The binding site poses a mixed chemical problem. Greasy and aromatic side chains lie close to lysines, arginines and glutamates, so a binder must cover nonpolar surface without burying charges that have no partner. The target is a MarR family transcriptional regulator from Bacillota, a family best known for DNA-binding proteins that control gene expression. The structures and the outcomes described here were all computed, and none was measured.

Target sequence: MGAGTSAEEFFLKSINVESIFEFVERTDYLFLYSIKECVEKSDCHEGVYLSEVAEYMKLSIPETSKMVKSLENKGYIIWKLDEKKERTYLVLTNKAIELSNCQKEKMIEAYEKIISNIQEDDLEVTRCTLRKIRQLMEEIK

The starting binder, a minibinder of 85 residues, was: SDDDDESDPRYRALRREYEEHSEKYGYPLDDDDESDEEFRRRMEERFPGVFAAFRFFPLLNRLDGRGPDVDAAFRAAFEAYRAAQ

In silico complex, binder last:
Amino acid sequence: MGAGTSAEEFFLKSINVESIFEFVERTDYLFLYSIKECVEKSDCHEGVYLSEVAEYMKLSIPETSKMVKSLENKGYIIWKLDEKKERTYLVLTNKAIELSNCQKEKMIEAYEKIISNIQEDDLEVTRCTLRKIRQLMEEIK
Amino acid sequence: SDDDDESDPRYRALRREYEEHSEKYGYPLDDDDESDEEFRRRMEERFPGVFAAFRFFPLLNRLDGRGPDVDAAFRAAFEAYRAAQ
């Protein structure tokens, strides 16, 4: 194992993902995020078709429906039938929206805590360096 | 019987969608033997770039001076995942 691989693993694993996902389990959050993204693009007036979520996530219908049942049991979605089109669809509940927002705020708070332990001069140098690198990259093309 | 999947319109809709979708995106999996923990671990392993984005991109966005735009980072990671499929 190279030193770069070990350093990458250290950084990725040193952040406690489970403590960040205090309000919504991380797999649930992934699916709720995906549903929300699909709702904004869906032809379904009230929500999003199950098959649209499956296609967005590149999952099979059985995999998607298993998560849908789990989310329904937790009260995160309402699973309904569009009788005209003979398709099932999902509606996010207020509970899911509120918990997802709290989860997003928790993630922001955790990273603000990390940043607050870095001196402002160091942060400003880092920002300036990143901007300069980006500018030089654009000048190459 | 009342337990007949054929009589429940939601199960008929699922079966129809399954037939239309499965040829394109994967095989039907019999999930009766898979525990919830195993299923969730498999889902996490399916989206490694997205979960890496959960860990890193909010921090990187904050460090870059744009603030924590977690939605933009997650969207970018998802587009990369979808493009690789």
């Amino acid at each position: 194992m190279g030193a770069g691989t070990s350093a990458e693993e250290f950084f990725l694993k040193s952040i406690n993902v489970e403590s960040i996902f205090e309000f919504v389990e991380r797999t649930d959050y992934l699916f709720l995020y995906s549903i929300k993204e699909c709702v904004e693009k869906s032809d379904c007036h009230e929500g999003v078709y199950l098959s649209e979520v499956a296609e967005y996530m590149k999952l099979s219908i059985p995999e998607t429906s298993k998560m849908v049942k789990s989310l329904e049991n937790k009260g995160y979605i309402i699973w309904k039938l569009d009788e005209k089109k003979e398709r099932t669809y999902l509606v996010l509940t207020n509970k899911a929206i509120e918990l997802s927002n709290c989860q997003k705020e928790k993630m922001i708070e955790a990273y603000e805590k990390i940043i607050s332990n870095i001196q402002e001069d160091d942060l400003e140098v880092t920002r300036c360096t990143l901007r300069k690198i980006r500018q030089l990259m654009e000048e190459i093309k | 019987s009342d337990d007949d999947d054929e009589s429940d319109p939601r199960y008929r809709a699922l079966r129809r969608e399954y037939e239309e979708h499965s040829e394109k995106y994967g095989y039907p999996l019999d999930d009766d033997d898979e525990s919830d923990e195993e299923f969730r671990r498999r889902m996490e392993e399916r989206f490694p770039g997205v979960f890496a984005a959960f860990r890193f991109f909010p921090l990187l966005n904050r460090l870059d001076g744009r603030g924590p735009d977690v939605d933009a980072a997650f969207r970018a990671a998802f587009e990369a995942y979808r493009a690789a499929q």

In the starting model, helix 2 of the binder faced the target's strands around W79, L81 and E86. Helix 3 ran past target residues L30, L59, Y111 and I115, and helix 4 covered Y33, Y56 and M57. Each variant below was built on the running best at that point and compared with it.

The first variant combined E17M and F56H. Binder E17, in helix 2, only grazed target S51, while F56, in helix 3, lay against target F11 and L12. The pair ranked worse than the starting design, which remained the running best. M17 made light contact with S51, I61, R87 and T88, but H56 kept only L12. Histidine is more polar than phenylalanine and probably suited this nonpolar spot less well, though the two substitutions were not separated.

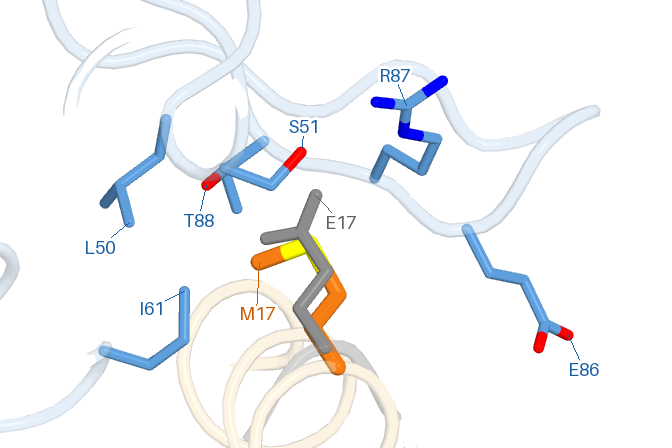
Close-up of E17M, with the old side chain in gray, the new one in orange and target residues L50, S51, I61, E86, R87 and T88 in blue. Throughout, dashed lines are the polar contacts of just the one model drawn; the description keeps to bonds found in a majority of the models.

The next variant carried M43L, F51D and R82Y. In helix 3, M43 touched target T27, F31 and L59, and F51 covered R26 and L30. In helix 4, R82 hydrogen-bonded to the backbone of target Y56 and lay along Y56 and K58. The variant was predicted to bind far more weakly, and the running best stayed in place. L43 kept T27 and L59 and added M67, D51 made only slight contact with V17 and R26, and Y82 kept Y56 alone. A charged aspartate is a poor replacement for an aromatic ring beside L30, which may account for much of the loss.

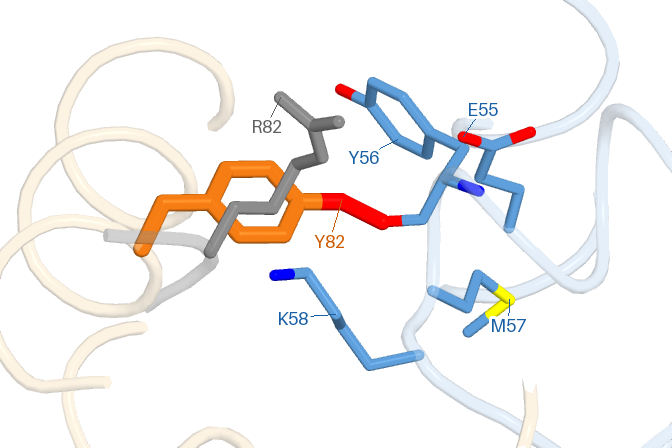
Close-up of R82Y with target residues E55, Y56, M57 and K58.

F47L and P68I were then tried together. F47, in helix 3, filled a nonpolar area formed by target L30, M57 and L59, and P68, in the loop before helix 4, touched I108. The predicted effect was negative, so neither substitution was kept. L47 held on to L30 only, whereas I68 reached Y111 and E112 as well as I108. The smaller leucine probably left nonpolar surface less well covered, and the extra contacts of I68 did not make up for it.

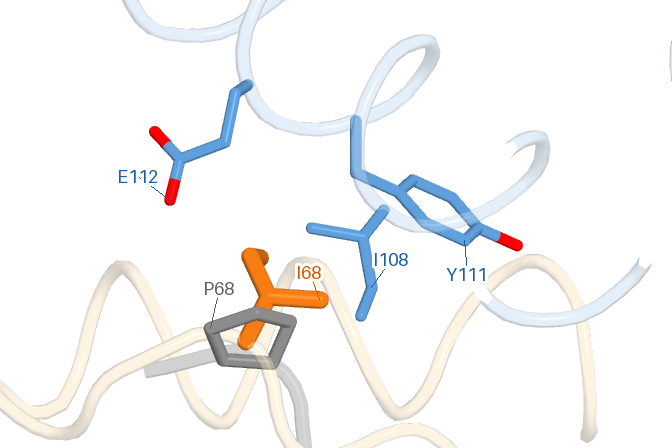
Close-up of P68I with target residues I108, Y111 and E112.

Another variant joined P48Q, D64L and F78M. P48, in helix 3, had no steady contact with the target. D64, near the end of the same helix, formed a salt bridge with target R134, and F78, in helix 4, covered L30, Y33, Y56 and M57. This variant ranked better and became the running best, carrying all three substitutions forward. Q48 still had no steady contact, L64 rested against L130 while its backbone hydrogen-bonded to R131, and M78 kept Y56 and M57. A nonpolar side chain matches L130, which may have outweighed the lost salt bridge, but the gain belongs to the trio.

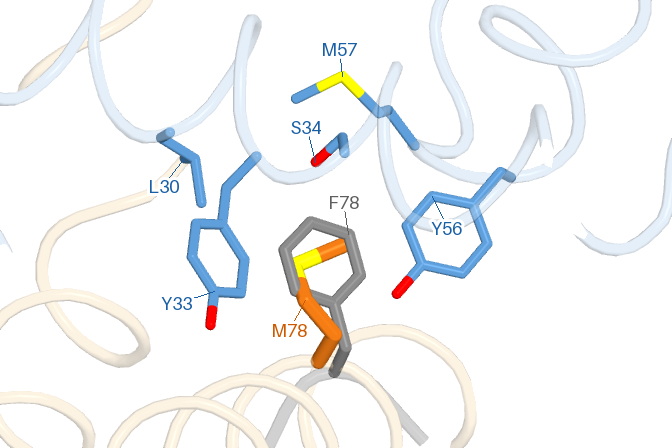
Close-up of F78M with target residues L30, Y33, S34, Y56 and M57.

P9Y and Q85N changed the two ends of the binder's interface. P9, at the start of helix 2, made slight contact with target L81, and Q85, the last residue, lay against K58. The pair was predicted to be neutral, and the running best did not change. Y9 had no steady contact, while N85 stayed on K58. Nearby, R16 lost its salt bridge with target E86, yet the contacts do not show what offset that loss.

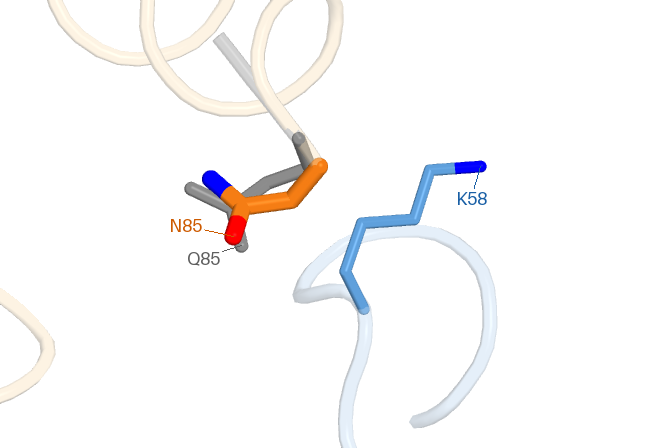
Close-up of Q85N with target residue K58.

The following variant held F47Q, R62S and R82I. F47 covered target L30, M57 and L59. R62, in helix 3, paired with E112 and touched I115, although it also sat near the like charge of R127. R82 hydrogen-bonded to the backbone of E55 and Y56 and lay along Y56 and K58. The set ranked far worse and was dropped. Q47 kept only L30, S62 only I115, and I82 only Y56. A polar glutamine among nonpolar neighbors is a likely contributor, but three contact areas shrank at once.

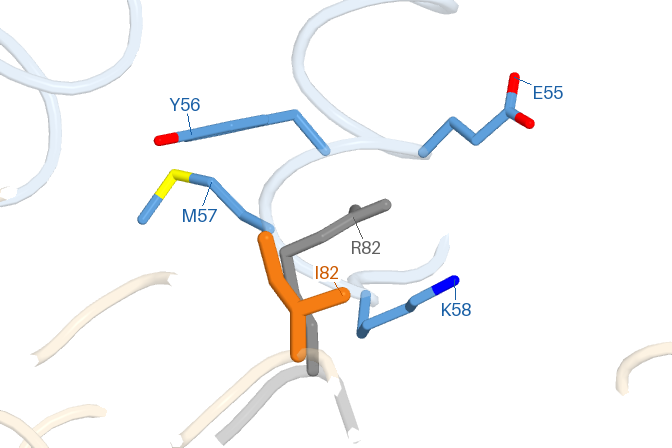
Close-up of R82I with target residues E55, Y56, M57 and K58.

F51L and L64Y tested two nonpolar positions of helix 3. F51 touched target R26, T27 and L30. L64 rested on L130, with a backbone hydrogen bond to R131. No real change was predicted, so the running best stood. L51 kept R26 alone, and Y64 kept L130 without the backbone hydrogen bond. Both new side chains can still cover nonpolar surface, which may be why the reduced contacts cost little.

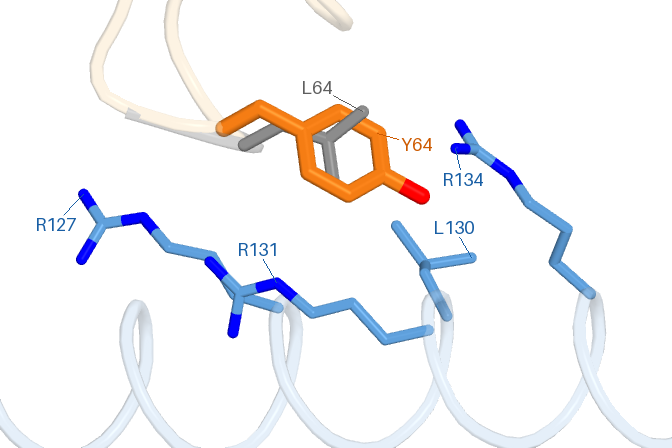
Close-up of L64Y with target residues R127, L130, R131 and R134.

Y25I, F51L and L63I were combined next. Y25, in helix 2, only brushed target E55, and F51 covered R26, T27 and L30. L63, in helix 3, touched I115 and made a backbone hydrogen bond to R127. The variant ranked level with the running best and was not adopted. I25 had no steady contact, L51 kept R26, and I63 shifted to T126 with its backbone hydrogen bond intact. Leucine and isoleucine are similar in size and polarity, consistent with the small effect at position 63.

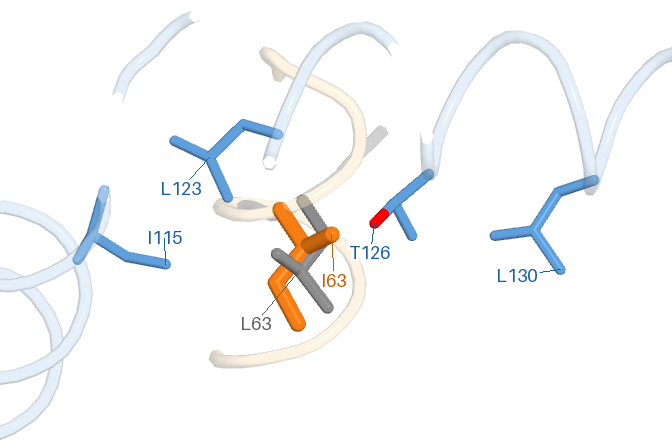
Close-up of L63I with target residues I115, L123, T126 and L130.

L14Y, R55L and R82I altered all three contacting helices. L14, in helix 2, lay against target W79. R55, in helix 3, touched V17 near the like charge of R26, and its backbone hydrogen-bonded to Y111. R82 held the backbone of E55 and Y56 and lay along Y56 and K58. Overall the set was predicted to be neutral, leaving the running best as it was. Y14 moved to L50, I61 and S65, with a hydrogen bond to S65. L55 reached F11 and F21 and kept its backbone bond, while I82 kept Y56 and K58 but lost its hydrogen bonds. New nonpolar contacts may have balanced the lost polar ones.

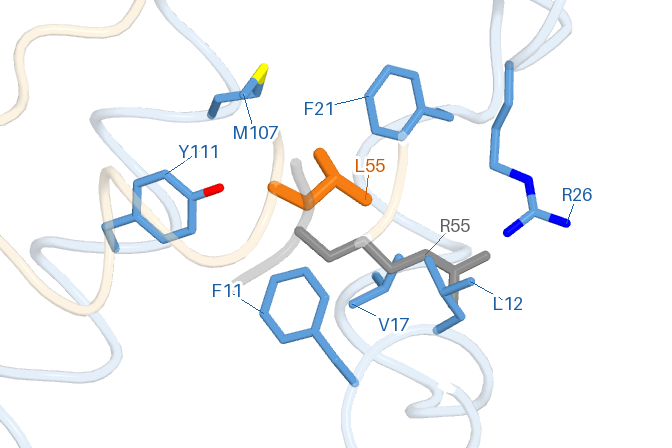
Close-up of R55L with target residues F11, L12, V17, F21, R26, M107 and Y111.

A further variant paired Y25R with R62G. Y25 again only brushed target E55, and R62 formed its salt bridge with E112, touched I115 and sat near R127. The predicted effect was negligible, and the running best was retained. R25 had no steady contact, and G62 did little more than graze I115 and R127. Losing the attraction to E112 may have been offset by removing a positive charge from beside R127.

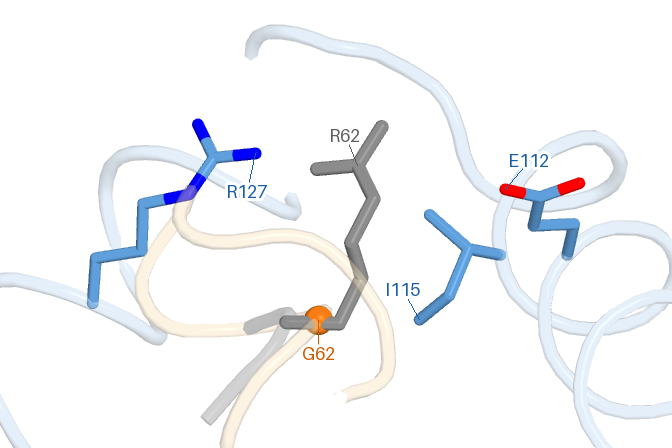
Close-up of R62G with target residues E112, I115 and R127.

Y18I and F74L came next. Y18, in helix 2, touched target I61, and F74, in helix 4, covered L30, Y33, S34 and E37. The pair was predicted to be beneficial, and both substitutions entered the running best. I18 contacted I61 and P62, while L74 sat among Y29, L30 and Y33, away from S34 and E37. Compact nonpolar side chains seem to suit these mostly nonpolar neighbors, though the pair was never split.

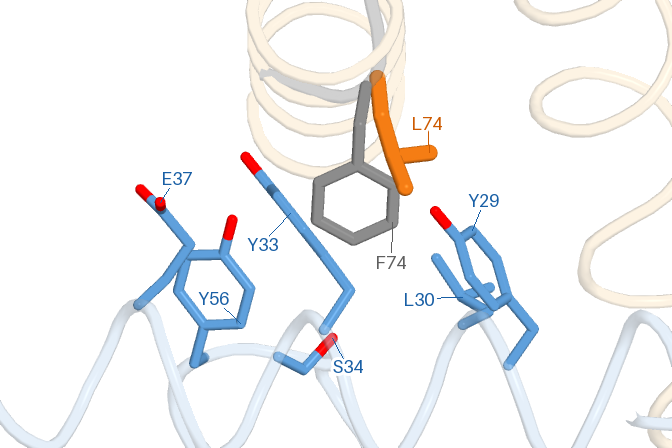
Close-up of F74L with target residues Y29, L30, Y33, S34, E37 and Y56.

R16Y, L59F and Y81W were then introduced together. R16, in helix 2, bound target E86 through a salt bridge and a hydrogen bond to its backbone. L59, in helix 3, touched I115, and Y81, in helix 4, hydrogen-bonded to the backbone of M57 and covered M57 and K58. The variant ranked about even, so the running best carried on unchanged. Y16 lost steady contact, F59 spread over Y111, I114 and I115, and W81 kept its packing but not its hydrogen bond. The larger ring at 59 may have compensated for the polar losses.

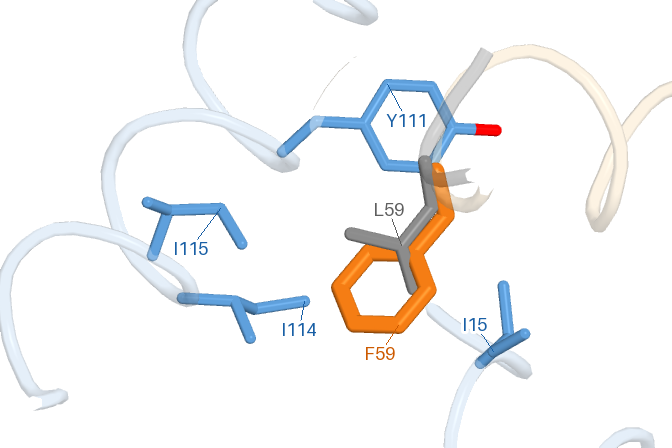
Close-up of L59F with target residues I15, Y111, I114 and I115.

E44F, F56M and R62Q all fell in helix 3. E44 lightly touched target R26 and T27, F56 rested on I15, and R62 paired with E112, touched I115 and sat near R127. The outcome was again predicted to be neutral, and nothing was carried forward. F44 lay against R26, M56 only skimmed L12, and Q62 kept I115. As glutamine is uncharged, both the attraction to E112 and the repulsion from R127 were gone, which may explain the small net effect there.

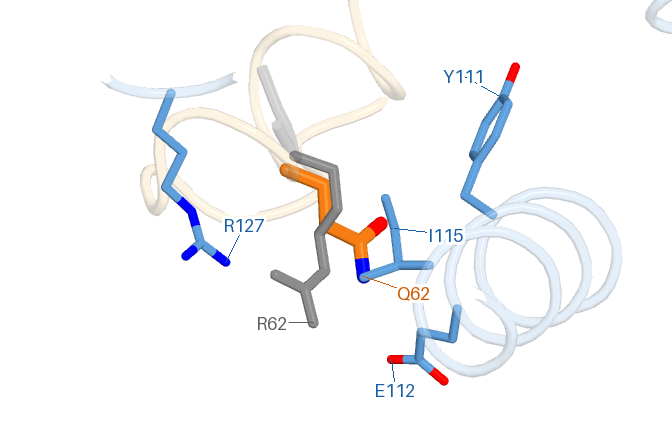
Close-up of R62Q with target residues Y111, E112, I115 and R127.

P9A and R82N formed another pair. P9 touched target L81, while R82 hydrogen-bonded to the backbone of Y56 and lay along Y56 and K58. Together they were predicted to be deleterious, and the running best was kept. A9 scarcely met L81, and N82 kept the backbone hydrogen bond and K58 but not its packing against Y56. Both replacements are smaller and covered less, but the contacts do not show which one mattered.

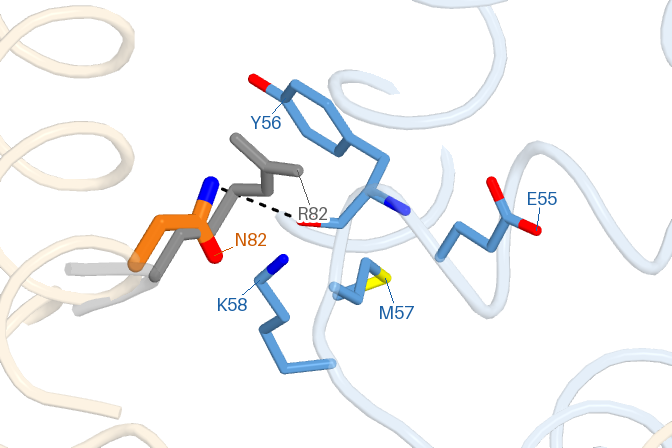
Close-up of R82N with target residues E55, Y56, M57 and K58.

The variant with Y11Q, D71S and L74A touched both edges and the middle of the interface. Y11, in helix 2, lay on target K69 and W79. D71, in helix 4, formed a salt bridge with K104, and L74 covered Y29, L30 and Y33. It ranked worse, and none of the three was retained. Q11 had no steady contact, S71 kept a hydrogen bond to K104, and A74 reached only Y33. Lost nonpolar cover and a lost charge pair probably both contributed.

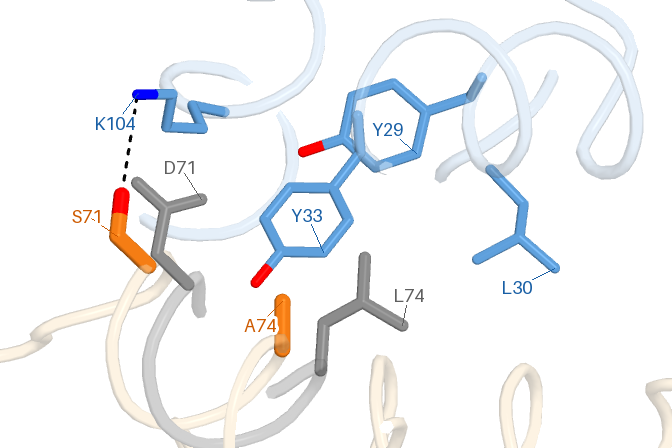
Close-up of L74A and D71S with target residues Y29, L30, Y33 and K104.

F51Y, F54L and G65A were tested as a set. F51 covered target R26, T27 and L30. F54, also in helix 3, touched F21 and M107 and made a backbone hydrogen bond to Y111, while G65, in the following loop, just met R127. The set was predicted to bind more weakly, so the running best held. Y51 kept R26 and L30 and gained a hydrogen bond to T27, L54 kept only its backbone bond, and A65 had no steady contact. The smaller side chain at 54 left F21 and M107 uncovered, a plausible reason for the loss.

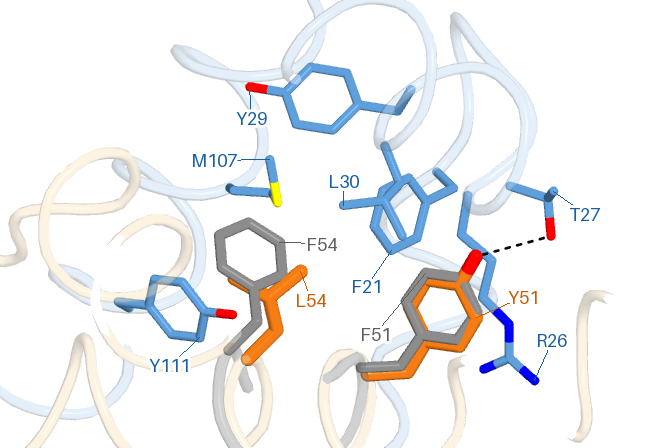
Close-up of F51Y and F54L with target residues F21, R26, T27, Y29, L30, M107 and Y111.

H21D, P58L and R62Y made up the last variant. H21, in helix 2, had no steady contact. P58, in helix 3, rested on target Y111, and R62 paired with E112, touched I115 and sat near R127. The variant ranked better and replaced the running best. D21 hydrogen-bonded to the backbone of I61, and L58 stayed on Y111. Y62 hydrogen-bonded to the backbone of I108 and covered Y111, E112 and I115. Tyrosine offers both an aromatic surface and a polar group, which may suit this mixed patch better than arginine, but the gain is shared by three substitutions.

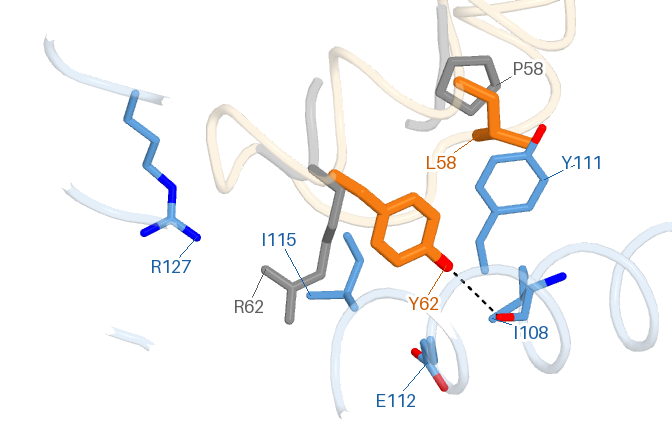
Close-up of R62Y and P58L with target residues I108, Y111, E112, I115 and R127.

That variant was the overall best, and it ranked far better than the starting design, with a confidently predicted interface. It carried P48Q, D64L, F78M, Y18I, F74L, H21D, P58L and R62Y.

Final design: SDDDDESDPRYRALRREIEEDSEKYGYPLDDDDESDEEFRRRMEERFQGVFAAFRFFLLLNYLLGRGPDVDAALRAAMEAYRAAQ

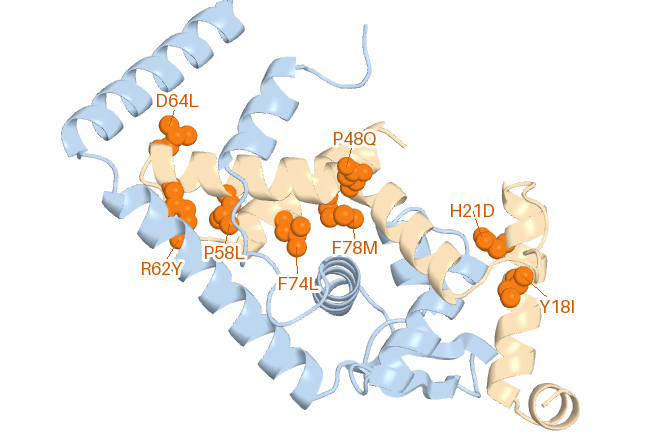
The whole final complex, with the target in pale blue, the binder in pale orange and the side chains that differ from the start as orange spheres.

For this target, the predictions favor a binder whose center is nonpolar. Position 47 appears to need a large aromatic side chain against target L30, M57 and L59, since leucine and glutamine there both appeared in losing variants, though never alone. Position 51 accepted leucine but fared badly in the set containing aspartate, so charge is best avoided there. Phenylalanine at 54 is the safer choice over F21 and M107. Leucine at 74 suits Y29, L30 and Y33, where alanine looks too small. Leucine at 64 and methionine at 78 arrived together in a gain, so their separate worth is unknown; tyrosine at 64 was also tolerated.

Around the edges, the predictions favor isoleucine at 18 near I61 and P62, aspartate at 21 for the backbone of I61, and tyrosine at 62 beside Y111, E112 and I115. Glycine and glutamine at 62 appeared in neutral variants, so a salt bridge to E112 does not seem essential. Tyrosine at 11, against W79, and aspartate at 71, facing K36 and K104, are worth keeping, although they were tested only alongside other changes. Position 82 remains unsettled: isoleucine appeared in both a neutral and a losing set, and tyrosine and asparagine only in losing ones, so arginine is the cautious choice. Position 25 tolerated very different side chains. Above all, the predictions advise against placing polar or charged groups in the nonpolar center, or shrinking several contacts at once.